# Tuning an antibody against a helical face of GreA

The starting design is an antibody Fv modelled against a largely helical patch of GreA, a transcription elongation factor from Corynebacterium.

Target sequence: MADNQTTWLTQESFDRLNDELNALKANRPALAAEINERREEGDLKENGGYHAAREQQGQEEARIAYLEELLDSATIGEAPQESGVALVGSVVHIYYDGDEDDKETFLIGTRGLESSNPDLETYSTDAPLGAALVGAKEGETREYKSPTGDTISVTLVKAEPYDPDRDVPRAEQ

Starting design: VH: QVQLVQSGAEVRKPGASVKVSCKASGDTFSNYLYSWVRQAPGQGLEWMGGIDPLLEMLNYAQAFQGRVTITANESTSTAYMELSSLRSEDTAIYYCARADELFSPFEYWGAGTLVTVSS VL: DIQMTQSPSTLSASIGDRVTITCRASEGIKDQLAWYQQKPGKAPKLLIYKASTLQSGAPSRFSGSGSGTDFTLTISSLQPDDFATYYCQQYKDLPTTFGGGTKLEIK

Folding the sequences together gives this model.
């Protein structure tokens, strides 16, 4: 599947993610010190604090690596100005397998990017559904494979730019 | 007491792959982080990447991303580094080194493995 | 990436001399700096960590100082065994990076 070639972020989202990245990096010495302190307690196989600290370091470093890649590839700006084409930063209205009653609305984004609206889910272009929709025009039907190998079709009803300061556009009745 | 024993010297042609081993002893293998550092003839030290064998957490230097594969086998207490698509500039001594955790200095080093890439 | 700049690249000195080697980081690394000694045909050997903590078994004539971006390795009275190449390393951030080295030669 095609990789994410461009990542769009609002200035607000970029700043929030960058603050998280800096906070995680700033915690590196404290977590390293905790690991080494617990190593000096002996009997490492029976030391749950040691293993928990090692696991936490692994989780935080994975998040740091993700954020560094995301922010390094980011383009800062407003949501895409173009409507009618599904792009990163678009709110899309779709239906599945030709069934106009089987509807879904979501934001096309990247992992680690979330909408400010708790009722609006974000799907990554790394996922089969998001990858299949990127570049689609309203009225187009795209297909992708489920994990079980089933072919799923999805029809783009509407694509609009996401604006975190506005209500999510409703599909036409 | 703590020892890192590396596999012997290797000669390869350009385009081939090489896999170097590093057997650790003296401590519990999975409690430490194992890194690979190379040194070309007459040059300095260059970190390639490392592995936390407990978490199977991997970190690679950007210059080697896509060509280097670091693995570990806990049952044999052995770390491995495989470098593919070899070029003449990959001729170097490859060291394994152990750190207490990801942001610690390298307290223990293997003796190094010379990899020579020539046609 | 954090670049480590060592100077000088080569240093000639006599037994008994006081020797100073410097290392500069391209950004602040607090005290997360190590010094290594490497003799020809041998692996590097850790001498100093946390900028100034002497590794167990390292001779007391070695000392380290500095924090932030500027670091110094000092050998108070040079011995025959000290002729080697010295490297600094930052381990604050990934990728961990080394200085270009200082070759210490007998005069």
């Amino acid at each position: 599947m095609a990789d994410n070639q461009t990542t769009w972020l609002t200035q607000e989202s970029f700043d929030r993610l960058n603050d998280e990245l800096n906070a995680l990096k700033a915690n590196r010495p404290a977590l390293a010190a905790e690991i080494n302190e617990r190593r000096e307690e002996g009997d490492l196989k029976e030391n749950g604090g040691y293993h928990a600290a090692r696991e936490q370091q692994g989780q935080e470093e994975a998040r740091i690596a993700y954020l560094e890649e995301l922010l390094d590839s980011a383009t800062i700006g407003e949501a895409p100005q173009e409507s009618g084409v599904a792009l990163v930063g678009s709110v899309v209205h779709i239906y599945y397998d030709g069934d106009e009653d089987d509807k879904e609305t979501f934001l096309i984004g990247t992992r680690g990017l979330e909408s400010s609206n708790p009722d609006l889910e974000t799907y990554s272009t790394d996922a089969p559904l998001g990858a299949a929709l990127v570049g689609a025009k309203e009225g187009e039907t795209r297909e992708y494979k489920s994990p079980t190998g089933d072919t799923i079709s999805v029809t783009l009803v509407k694509a609009e730019p996401y604006d975190p300061d506005r209500d999510v556009p409703r599909a036409e009745q | 007491q703590v020892q890192l024993v590396q596999s012997g010297a290797e000669v390869r042609k350009p385009g081939a792959s090489v896999k170097v081993s590093c057997k650790a002893s003296g401590d519990t293998f999975s409690n430490y982080l194992y890194s690979w550092v190379r040194q070309a003839p007459g040059q300095g030290l260059e970190w390639m990447g490392g592995i936390d064998p407990l978490l199977e957490m991997l970190n690679y230097a950007q210059a080697f991303q896509g060509r280097v594969t670091i693995t570990a086998n806990e049952s044999t207490s052995t770390a491995y580094m495989e470098l593919s698509s070899l070029r003449s500039e990959d001729t170097a001594i490859y060291y394994c080194a152990r750190a207490d955790e990801l942001f610690s200095p390298f307290e223990y080093w293997g003796a190094g493995t010379l990899v020579t890439v020539s046609s | 990436d954090i670049q480590m700049t060592q100077s000088p690249s080569t240093l000639s000195a006599s037994i008994g001399d006081r020797v100073t080697i410097t290392c500069r980081a391209s950004e602040g690394i607090k005290d997360q700096l190590a010094w290594y000694q490497q003799k020809p045909g041998k692996a590097p050997k850790l001498l100093i960590y946390k900028a100034s903590t002497l590794q167990s078994g390292a001779p007391s004539r070695f000392s380290g100082s500095g924090s932030g971006t500027d670091f110094t390795l000092t050998i108070s009275s040079l011995q025959p065994d000290d002729f080697a190449t010295y490297y600094c390393q930052q381990y604050k951030d990934l990728p961990t990076t080394f200085g270009g080295g200082t070759k210490l030669e007998i005069k």

All structures and binding effects here are computational predictions, with no experimental measurements behind them. Numbering runs sequentially along each chain, and VH or VL marks the antibody's residues.

VH makes most of the contacts. CDR-H1 hydrogen bonds through backbone to target R39, Y50 and R54, while CDR-H2 forms a salt bridge with R54. CDR-H3 lies against target R28, A32, I35, R39, Q57 and E61. From VL, CDR-L3 adds a salt bridge to target R28.

## Trial 1: VL D93T

VL D93 supplies the salt bridge to target R28. With threonine there, predicted binding is weaker than for the starting design. No reliable pose emerges, but losing the negative charge beside an arginine is a plausible cause.

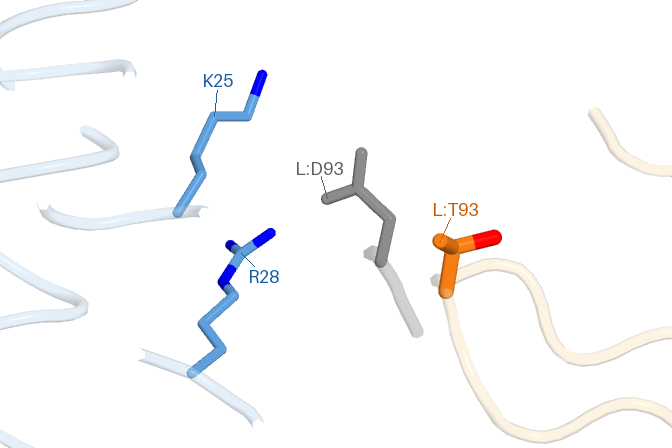
VL D93T near target K25 and R28, with the old side chain gray, the new one orange and target residues blue. Dashes in these pictures mark polar contacts in a single prediction; some don't hold up in repeat predictions, and the text doesn't count them.

## Trial 2: VH D52E + VH E101T + VH F103W

VH D52 pairs with target R54. VH E101 rests on target A32 and I35 and hydrogen bonds to Q57, while VH F103 lies against target R28 and E61. Predicted affinity goes down. The placement is uncertain, and no single substitution can be blamed.

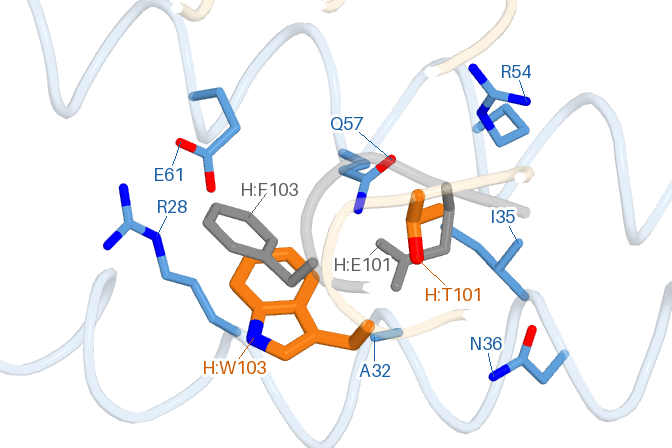
VH E101T and VH F103W with target R28, A32, I35, N36, R54, Q57 and E61.

## Trial 3: VL L94A

VL L94, in CDR-L3, only grazes target R28 and E61. Alanine lowers predicted affinity and leaves no dependable pose. Such light contacts hardly explain the loss, though the leucine may support neighbouring loops.

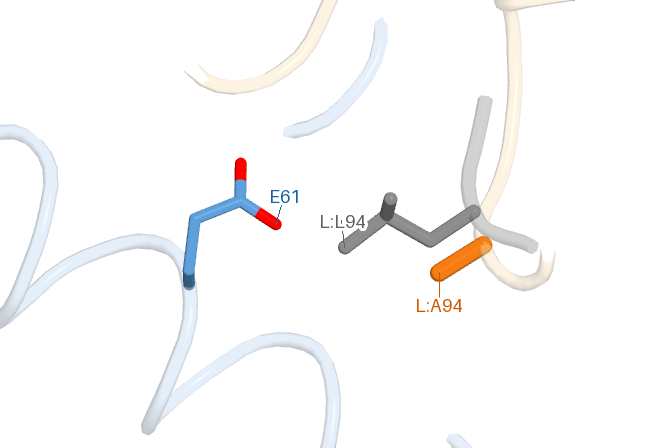
VL L94A beside target E61.

## Trial 4: VH F103Q

Glutamine replaces the CDR-H3 ring that lies against target R28 and E61. The variant is predicted to bind more weakly, and its position is unresolved. A flexible amide is probably a poor stand-in for a flat ring against the carbon-rich stems of those side chains.

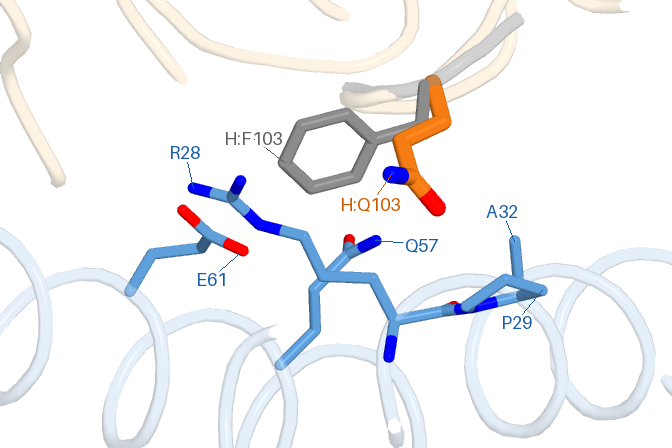
VH F103Q with target R28, P29, A32, Q57 and E61.

## Trial 5: VH T28I + VH F103R + VL Q32F

VH T28 has no lasting target contact, VH F103 meets target R28 and E61, and VL Q32 brushes target P29. Computed affinity falls, with no trustworthy pose. The new arginine could repel target R28, but the other substitutions may also contribute.

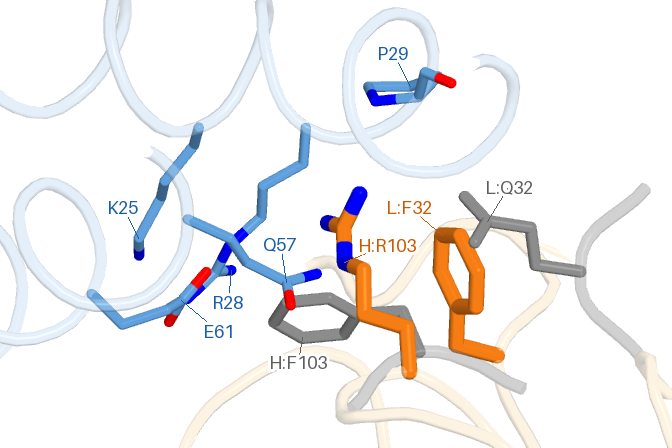
VH F103R and VL Q32F with target K25, R28, P29, Q57 and E61.

## Trial 6: VH D52Y

Tyrosine replaces the CDR-H2 aspartate that pairs with target R54. Predicted affinity is diminished, and the model settles on no clear placement. A bulky, neutral ring cannot form the salt bridge, which is the likely cost.

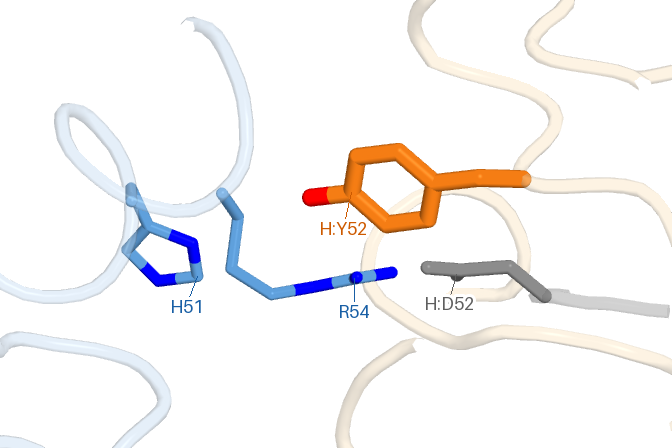
VH D52Y with target H51 and R54.

## Trial 7: VH E101V

VH E101 holds a charged side chain against nonpolar target A32 and I35 while hydrogen bonding to Q57. With valine, predicted binding is far stronger, making this the best design so far.

Valine keeps the contacts with target A32 and I35 but gives up the bond to Q57. VH L102 now makes a backbone hydrogen bond to that glutamine, while VH N31 loses its bond to target R54. A compact hydrocarbon probably suits this patch because it covers the surface without stripping water from a charge.

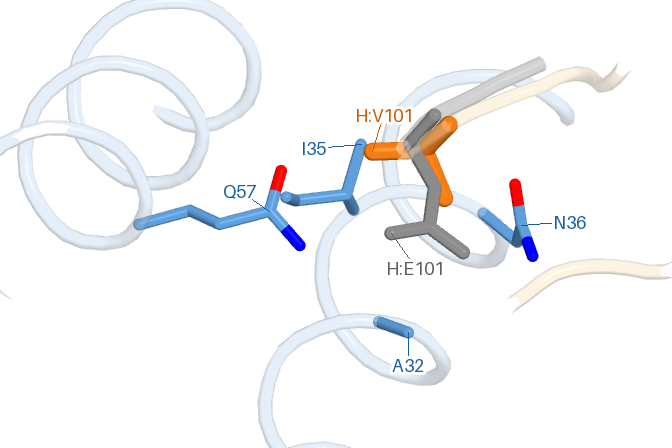
VH E101V with target A32, I35, N36 and Q57.

## Trial 8: VL D93E

On the valine design, this substitution lengthens the acid paired with target R28. Predicted affinity drops.

The glutamate only skims the arginine, and CDR-H3 contacts change too. VH L102 trades its hydrogen bond to target Q57 for packing, VH D100 stops packing against target R39, and VH S104 loses a hydrogen bond to target N36. Together with the threonine result, this suggests that both charge and length matter at VL position 93.

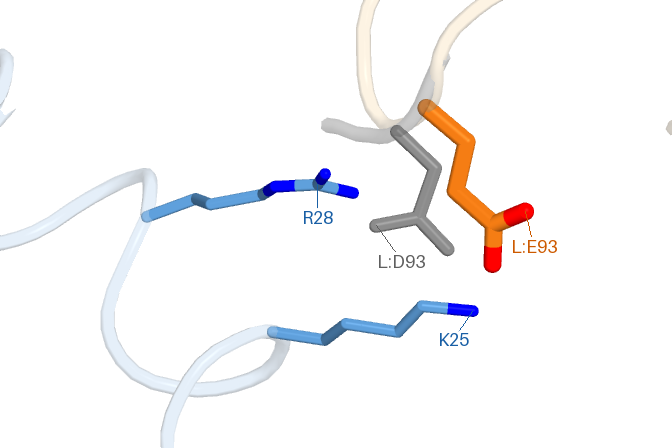
VL D93E near target K25 and R28.

## Trial 9: VH S104Y

VH S104, in CDR-H3, hydrogen bonds to target N36. Tyrosine reduces predicted affinity relative to the best design so far. Its ring spreads across target A32, A33 and N36, but the hydrogen bond is gone. In this setting, the added surface apparently does not repay that loss.

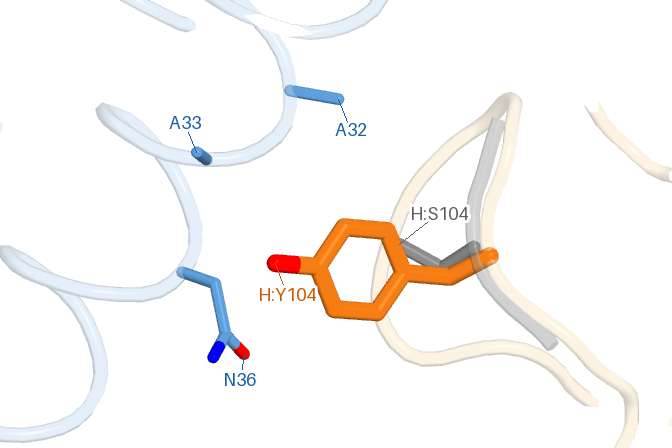
VH S104Y with target A32, A33 and N36.

## Trial 10: VH D52Y

The partner of target R54 again becomes tyrosine, this time with VH V101 present. Binding is modelled as weaker than for the best design so far. The antibody adopts a different pose, with the tyrosine against target P29 and A32. This suggests the aspartate's salt bridge helps set the antibody's orientation.

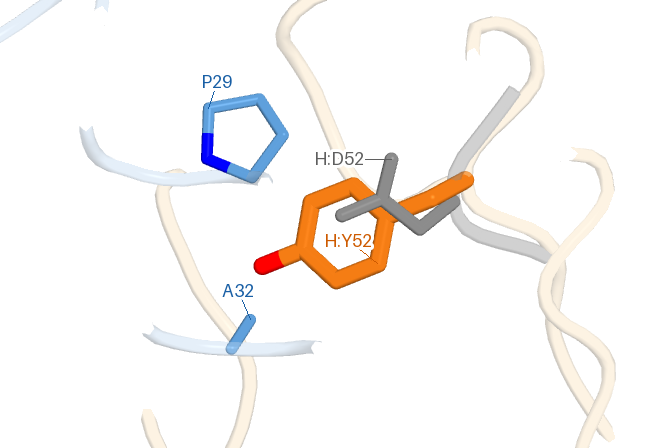
VH D52Y with target P29 and A32, the old binder laid onto the new pose.

## Trial 11: VH S30A + VH L55F + VH V101L

VH S30 makes a backbone hydrogen bond to target R54, VH L55 now leans on the same arginine, and VH V101 covers target A32 and I35. Predicted affinity falls sharply, and no convincing pose is found. The larger side chains may crowd the interface, but their effects cannot be separated from that of the alanine.

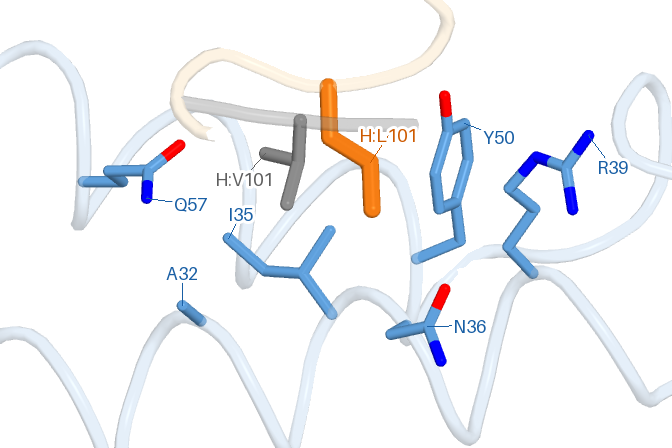
VH V101L with target A32, I35, N36, R39, Y50 and Q57.

## Trial 12: VH Y32F + VH S104Y + VL K30I

VH Y32 rests against target R39, VH S104 bonds to target N36, and VL K30 bonds to the backbone of target A26. Predicted affinity improves, and all three substitutions carry forward into the best design so far.

VH F32 stays on target R39, VH Y104 covers target A32, A33 and N36, and VL I30 just reaches target P29. VH D100 loses its packing against target R39. Since the same tyrosine was unfavorable alone, the gain seems to need one or both companions. The contacts do not reveal which.

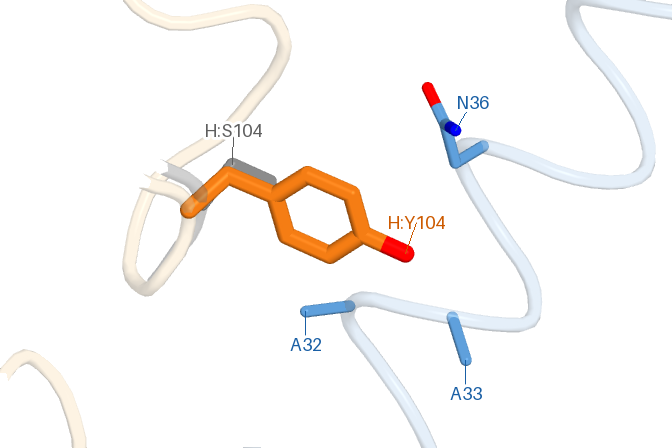
VH S104Y against target A32, A33 and N36.

## Trial 13: VH Y104K + VL Q32R + VL L94I

VH Y104 covers target A32, A33 and N36. VL Q32 now sits against target P29, and VL L94 lightly touches target R28 and E61. This variant is predicted to bind far more weakly, with no reliable pose. New positive charges may be unwelcome over alanine and proline, though no substitution is isolated here.

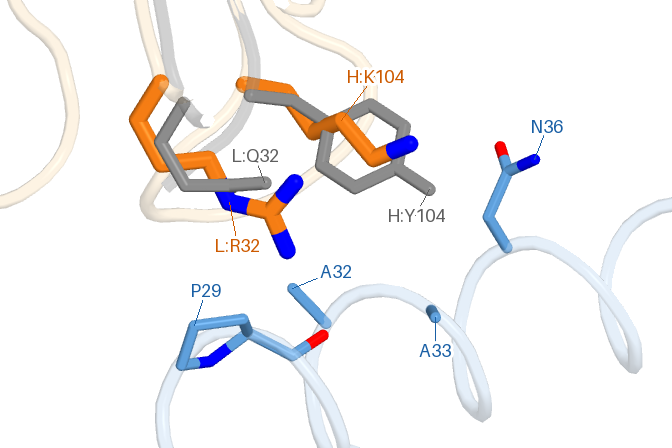
VH Y104K and VL Q32R with target P29, A32, A33 and N36.

## Trial 14: VL Q32L

Leucine replaces the CDR-L1 glutamine resting on target P29. Predicted affinity stays about level, so the best design so far keeps glutamine. Leucine meets the same proline, suggesting that this contact depends little on the amide.

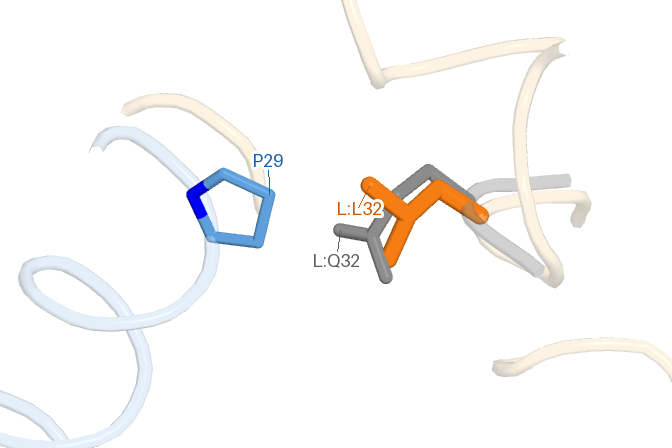
VL Q32L beside target P29.

## Trial 15: VH L33I

VH L33, in CDR-H1, makes no persistent contact with the target. Isoleucine raises predicted affinity and becomes part of the best design so far.

It has no steady target contact either, yet CDR-H3 gains packing: VH D100 against target R39, VH V101 against target N36, and VH L102 against target Q57. The effect is probably indirect, with the differently branched side chain helping to seat that loop.

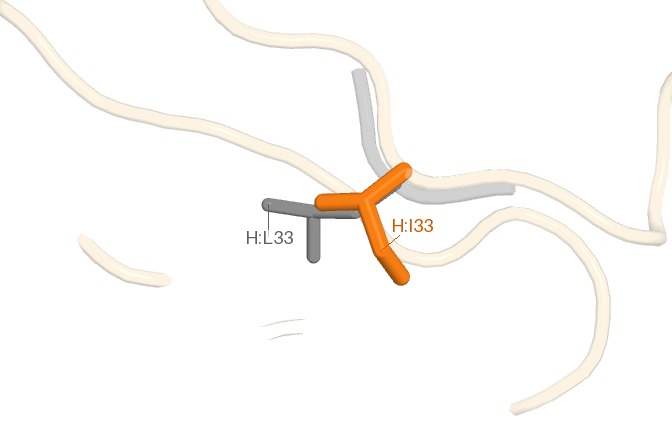
VH L33I, with no target residue close enough to be drawn.

## Trial 16: VH L54M

VH L54, in CDR-H2, lies against target R54. With methionine, predicted binding is on par with the best design so far, and leucine stays. Methionine meets the same arginine, presumably offering a similar nonpolar surface.

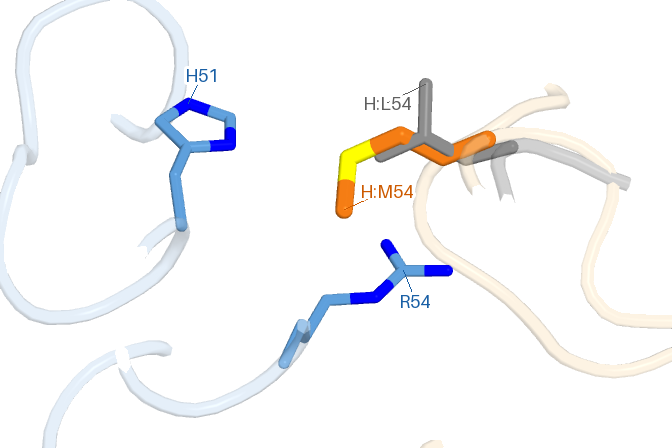
VH L54M with target H51 and R54.

## The final design and what GreA wants

The best design overall comes from trial 15 and carries VH Y32F + VH L33I + VH E101V + VH S104Y + VL K30I. It is predicted to bind far better than the start, with moderate confidence in the modelled interface.

Final design: VH: QVQLVQSGAEVRKPGASVKVSCKASGDTFSNFIYSWVRQAPGQGLEWMGGIDPLLEMLNYAQAFQGRVTITANESTSTAYMELSSLRSEDTAIYYCARADVLFYPFEYWGAGTLVTVSS VL: DIQMTQSPSTLSASIGDRVTITCRASEGIIDQLAWYQQKPGKAPKLLIYKASTLQSGAPSRFSGSGSGTDFTLTISSLQPDDFATYYCQQYKDLPTTFGGGTKLEIK

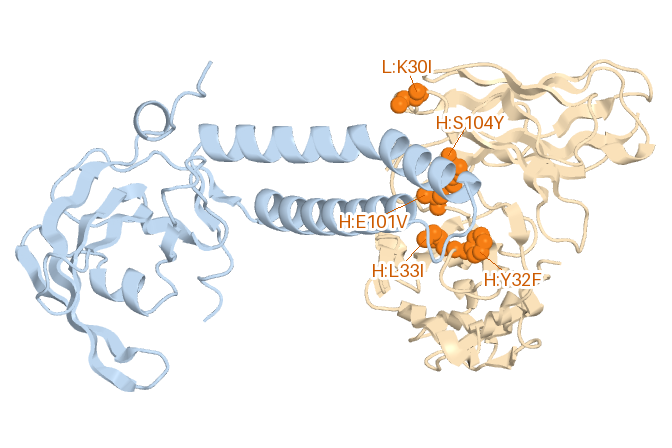
The whole final complex, with the target pale blue, the binder pale orange and side chains that differ from the start as orange spheres.

The predictions favor short acids opposite target R54 and R28, supplied by VH D52 and VL D93. Between them, they favor a compact nonpolar side chain at VH position 101 on target A32 and I35, and phenylalanine at VH position 103 against target R28 and E61. Backbone hydrogen bonds from CDR-H1 and CDR-H3 hold target R39, Y50, R54 and Q57.

Isoleucine at VH position 33 appears to help from behind the interface. VH Y104 is favored only in the company of VH F32 and VL I30. There is some latitude elsewhere, with leucine or methionine at VH position 54 and glutamine or leucine at VL position 32.

The models argue against neutralizing either acid, lengthening VL D93, shrinking VL L94 or swapping VH F103 for a flexible polar side chain. Above all, they favor keeping charge off the patch formed by target A32 and I35.